# Antibody Fv substitutions against a Bdellovibrio Aha1-like protein

The target was the Activator of Hsp90 ATPase homologue 1/2-like C-terminal domain-containing protein from Bdellovibrio.

Target sequence: MKDSIELSINLKASSGWIWNALTDRGELENWWSESVVLEPKVGGAFKEPWMDDEGDKQMASGKVVKLKKEQFITFTWREKSWPKTAVTECTFTIEDTGKERVLTLEHSGWDTLPAEIRAKTIKDFKVGWGYHLKELKSYLDD

Starting Fv, numbered sequentially along each chain: VH: QVQLVQSGAEVKKPGASVKVSCKAFGYTITQFVMHWVRQAPGQGLEWVGWIRGKSGRTNYAQKFQGRVTMTRDTSISTAYMELSRLRSDDTAVYYCAREFHATSALGIWGQGTMVTVSS VL: DIQMTQSPSSVSASVGDRVTIACRASESVRNYVNWYQQRPGKAPQLLIYAASNLASGVPSRFSGSGSGTDFTLTINSLQPEDFATYYCQQNYRGPNTFGGGTKLEIK

All structures and substitution effects here were inferred from computational predictions, not measured.

## VL CDR1 and VH CDR2

The first mutant was VL Y32L. The tyrosine lay against target G130, Y131 and K134 and hydrogen-bonded to the G130 backbone. The substitution appeared to compromise predicted binding, so the starting design remained the parent (the best design so far). The mutant could not be placed reliably on the target, but leucine probably covers this helical surface less well than a flat ring.

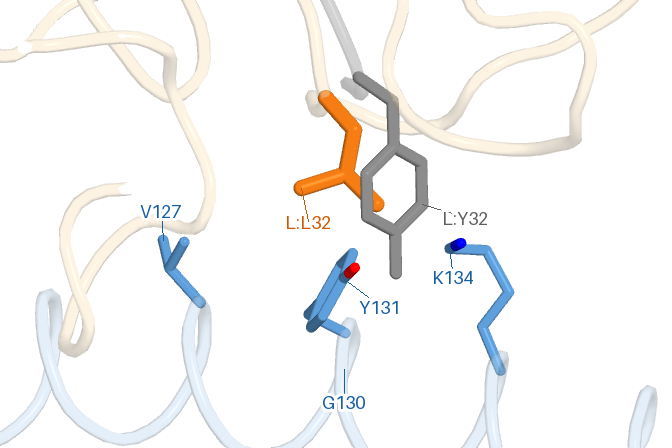
VL Y32L near target V127, G130, Y131 and K134, with the old side chain gray, the new one orange and target residues blue. Only one of the repeated predictions is pictured each time, with dashes for its possible hydrogen bonds; the text goes by what most predictions agree on, which may be fewer bonds.

VH R52L replaced an arginine that formed a salt bridge with target E135. It was predicted to be affinity-reducing and was dropped. No dependable binding geometry emerged, though losing the charge pair is the obvious suspect.

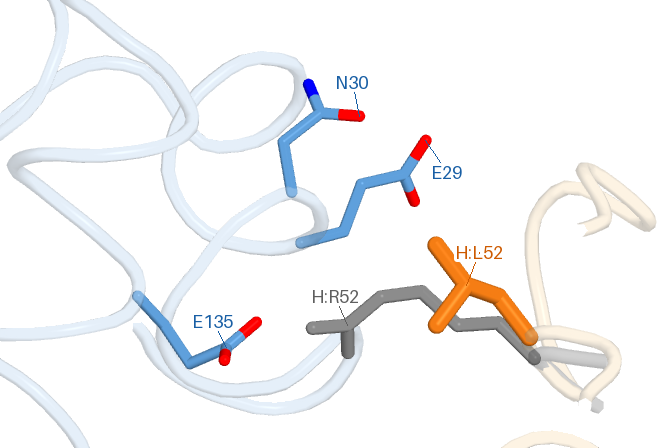
VH R52L, laid onto the parent's pose, with target E29, N30 and E135.

## VL CDR2 and CDR3, and VH CDR1

VL S52D/Y92D changed a serine with no stable target contact and a tyrosine that rested against target K134 and hydrogen-bonded to it through the backbone. Relative to the parent, predicted binding improved greatly, and this mutant became the parent.

VL D52 made a salt bridge and a backbone hydrogen bond with target K123, while VL D92 only grazed K134. VH A102 gained contact with target G128 and H132, although VH S104 lost its packing against target Y131 and VL Y32 its bond to target G130. Acidic side chains plausibly suit this lysine-bearing stretch, but this mutant alone could not divide the credit.

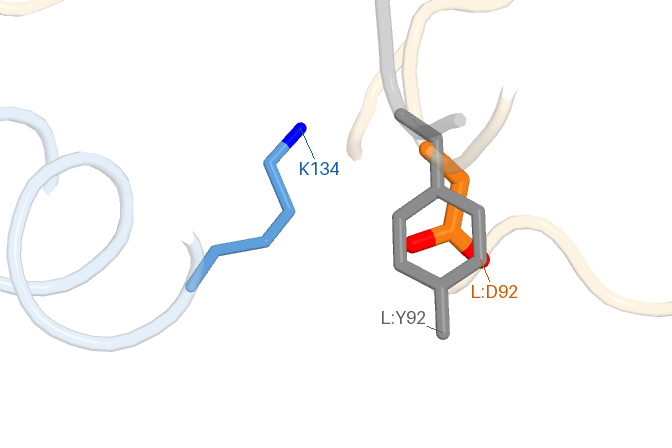
VL Y92D beside target K134.

VH Y27F removed the hydroxyl from a ring that just brushed target M51. It appeared neutral in the prediction and was not kept. The phenylalanine had no persistent contact, suggesting that this position contributed little in that pose.

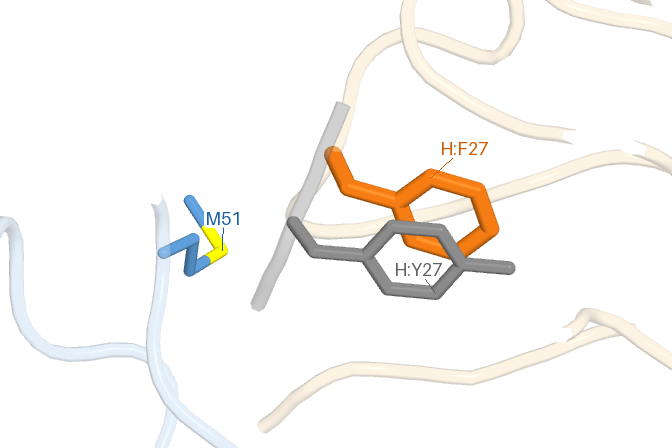
VH Y27F beside target M51.

VL D52G/D92G removed both aspartates, the first paired with target K123 and the second barely reaching K134. It was predicted to be strongly affinity-reducing, so the aspartates stayed. The complex was too uncertain to read contacts from. Lost charge attraction is a likely cause, and the glycines may also have loosened the loops.

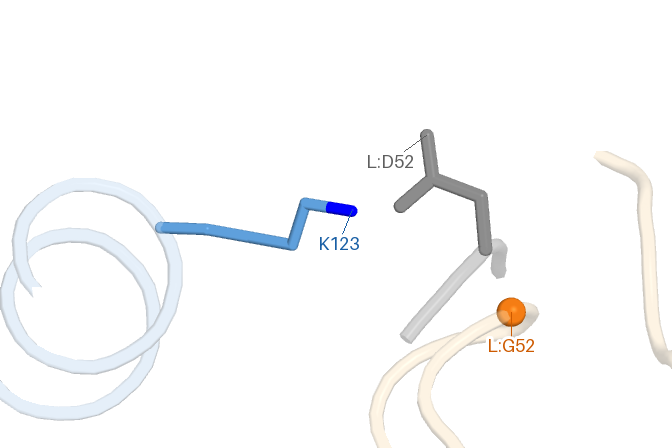
VL D52G beside target K123.

## VH CDR3 and neighboring loops

VH S104R put a long, charged side chain where serine had lightly touched target Y131 and K134. Modelled binding deteriorated sharply, and the parent was retained. No trustworthy pose was obtained. Arginine may be too bulky here, and it would bring positive charge close to target K134.

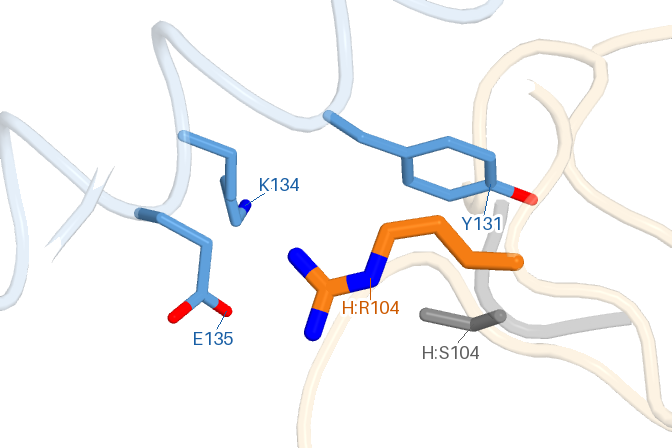
VH S104R with target Y131, K134 and E135.

The next mutant combined VH T103V with VL R30G. The threonine sat against target V127, and the arginine skimmed target K134. The pair appeared to leave predicted binding unchanged, and neither substitution was carried forward. Valine, similar in shape to threonine, kept the V127 contact, while glycine made no steady contact. VL D92 gained a salt bridge to target K134 as VL N91 lost its backbone hydrogen bond there, so small effects may have cancelled.

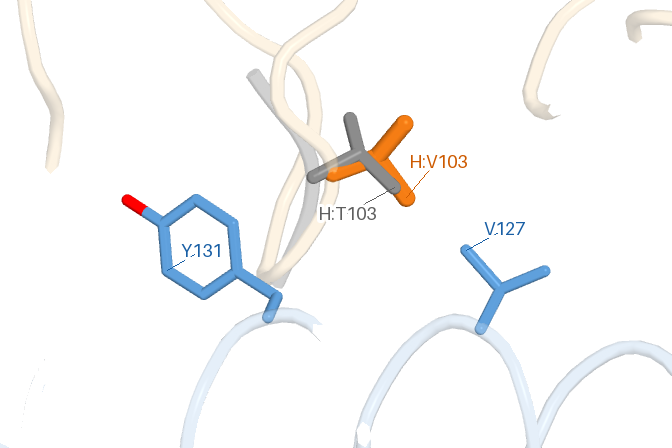
VH T103V with target V127 and Y131.

VH S55R replaced a CDR2 serine that had no consistent contact with the target. It was predicted to be affinity-enhancing and joined the parent. The arginine hydrogen-bonded to target N30, presumably because it could span a gap that serine could not. Elsewhere, VH R98 gained a bond to the target D53 backbone, and VH A102 lost its packing against target G128 and H132.

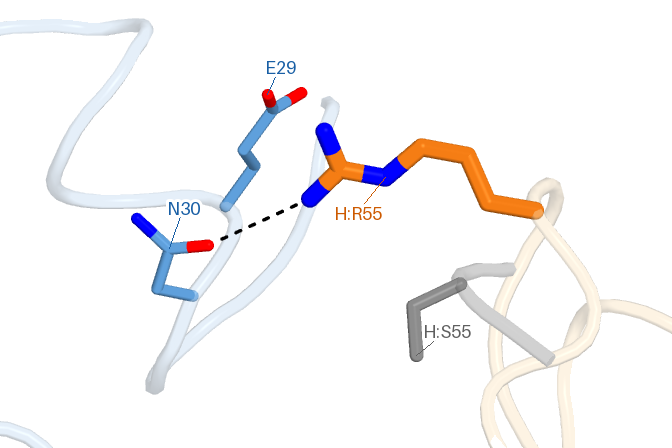
VH S55R with target E29 and N30.

VH S104G removed the serine side chain, which was still in marginal contact with target Y131 and K134. Computed binding improved, making this the new parent. Glycine itself only grazed Y131, but the pose shifted. VH Y27 settled against target M51, VH T30 hydrogen-bonded to target E34, and VH R52 reached the target E29 backbone. In exchange, VH V2 lost contact with target E54, and VH T28 and Q31 with target M51. Together with the arginine result, this suggests that minimal bulk or extra flexibility here lets the Fv seat better.

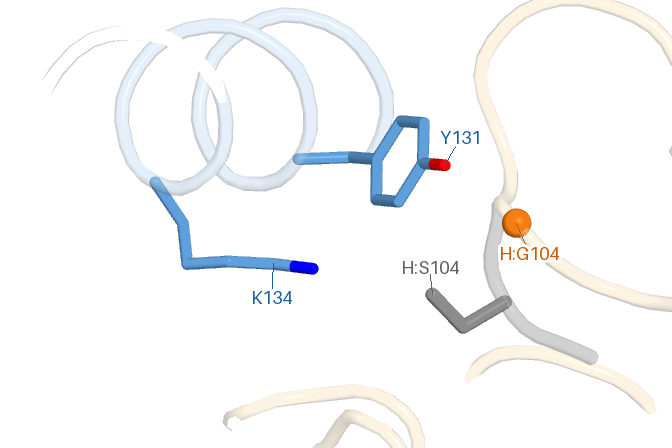
VH S104G with target Y131 and K134.

## VL CDR3 and CDR1 along the target helix

VL D92Y restored the starting tyrosine in place of an aspartate that scarcely contacted target K134. It appeared to weaken predicted binding, so the aspartate was kept. Tyrosine regained its packing and backbone hydrogen bond with K134, but VL Y32 rearranged its hydrogen bonds and VL D52 lost its salt bridge to target K123. The aspartate at VL 92 thus seemed to matter in its own right, perhaps through longer-range attraction or by letting neighboring loops sit favorably.

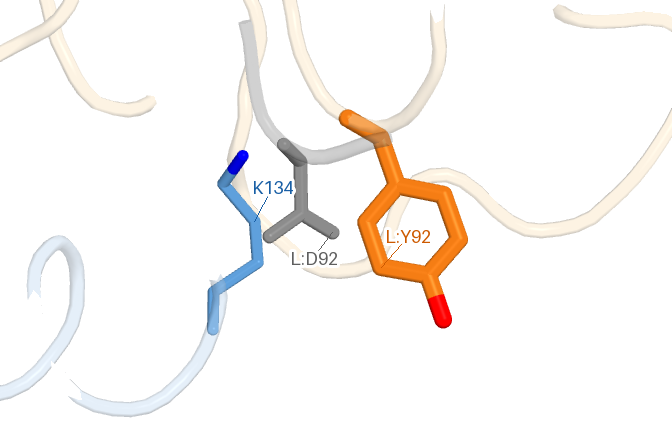
VL D92Y beside target K134.

VL Y32F removed the hydroxyl from a tyrosine that now hydrogen-bonded to the backbone of target V127 and Y131 and lay across G130 and Y131. It was predicted to be affinity-neutral, and the parent stood. Phenylalanine lost those bonds but covered target G130, Y131 and K134. VL Y49 gained contact with target V127, while VH R55 lost a salt bridge that it made with target E29 in the parent. The ring apparently mattered more than the hydroxyl.

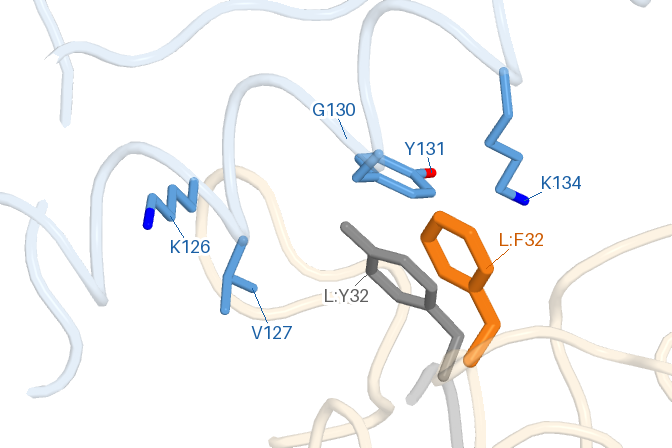
VL Y32F with target K126, V127, G130, Y131 and K134.

VL Y32F/G94Y paired that same substitution with one at a glycine that had no lasting target contact. Relative to the parent, modelled binding was essentially unchanged, and neither was adopted. The phenylalanine sat as before, and VL Y94 leaned against target E135 and hydrogen-bonded to it. The contacts do not explain why this addition brought no gain.

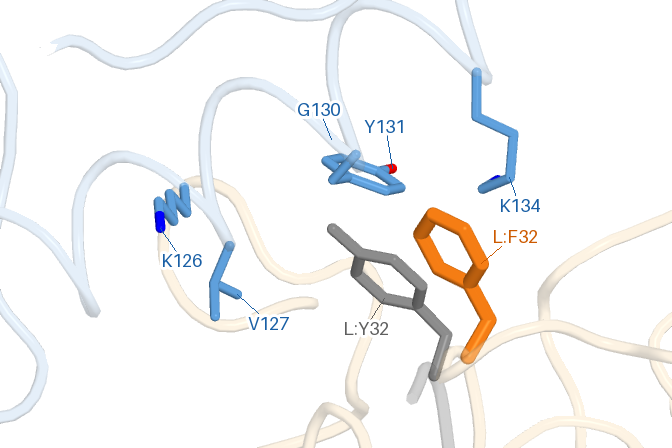
VL Y32F in the double mutant, with target K126, V127, G130, Y131 and K134.

VL Y32W enlarged the ring lying over target G130 and Y131. It appeared neutral for predicted binding, so tyrosine stayed. Tryptophan spread across target V127, G130, Y131 and K134 without the tyrosine's hydrogen bonds. A glycine such as target G130 leaves a flat patch on a helix, which may explain why all three aromatics served whereas leucine, tested in the starting background, fell short.

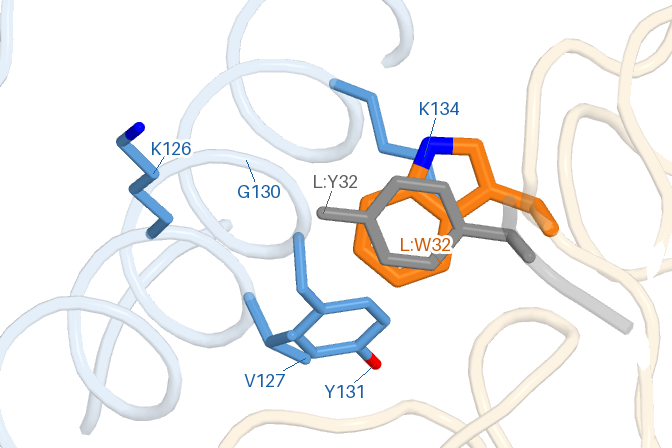
VL Y32W with target K126, V127, G130, Y131 and K134.

## VH CDR2 beside target N30

VH R57S shortened an arginine that hydrogen-bonded to both the backbone and side chain of target N30 and pressed against N30 and Y139. It was predicted to be strongly affinity-reducing and was discarded. Serine hardly reached N30, and hydrogen bonds were also lost from VH R52 to target E29, VH K54 to target E34, and VL Y32 to target V127. The arginine probably helped anchor the whole pose.

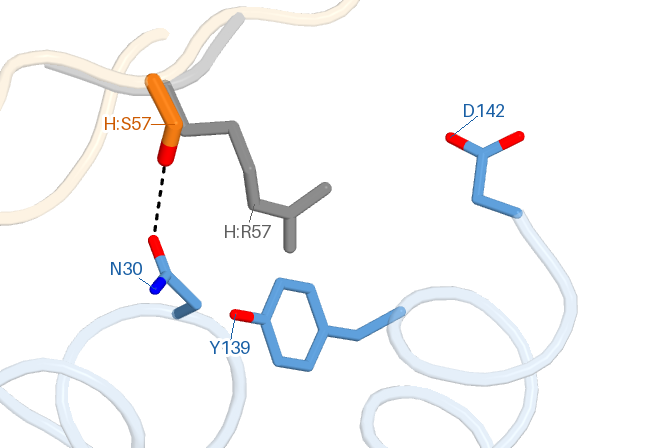
VH R57S with target N30, Y139 and D142.

## The interface as a whole

The best design carried VH S55R/S104G and VL S52D/Y92D. It was predicted to bind far better than the start, with a confidently modelled interface.

Final Fv: VH: QVQLVQSGAEVKKPGASVKVSCKAFGYTITQFVMHWVRQAPGQGLEWVGWIRGKRGRTNYAQKFQGRVTMTRDTSISTAYMELSRLRSDDTAVYYCAREFHATGALGIWGQGTMVTVSS VL: DIQMTQSPSSVSASVGDRVTIACRASESVRNYVNWYQQRPGKAPQLLIYAADNLASGVPSRFSGSGSGTDFTLTINSLQPEDFATYYCQQNDRGPNTFGGGTKLEIK

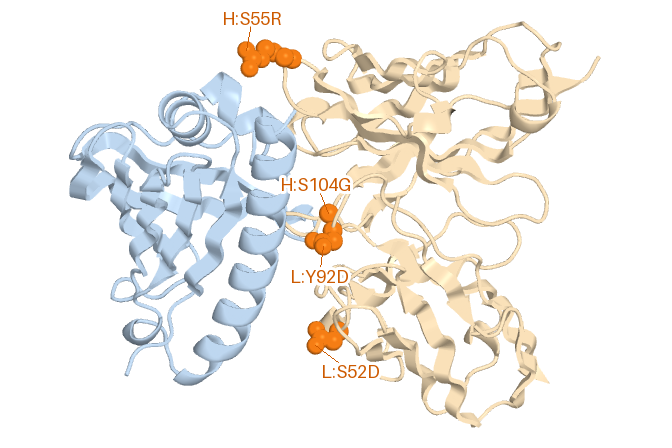
The final complex, with the target pale blue, the binder pale orange and side chains that differ from the start as orange spheres.

The predictions favor a binder that matches charge locally. On the VH side, that means arginines at 52, 55 and 57, reaching target E135, E29 and N30, respectively. On the VL side, it means aspartates at 52 and 92, near target K123 and K134. Against the helix around target G130 and Y131, they favor an aromatic ring at VL 32 and glycine at VH 104.

They argue against leucine at VH 52 or VL 32, a short side chain at VH 57, a bulky cation at VH 104, tyrosine at VL 92, and swapping both VL aspartates for glycine. Extra local contacts, like those of tyrosine at VL 92 or 94, did not by themselves mean better predicted binding.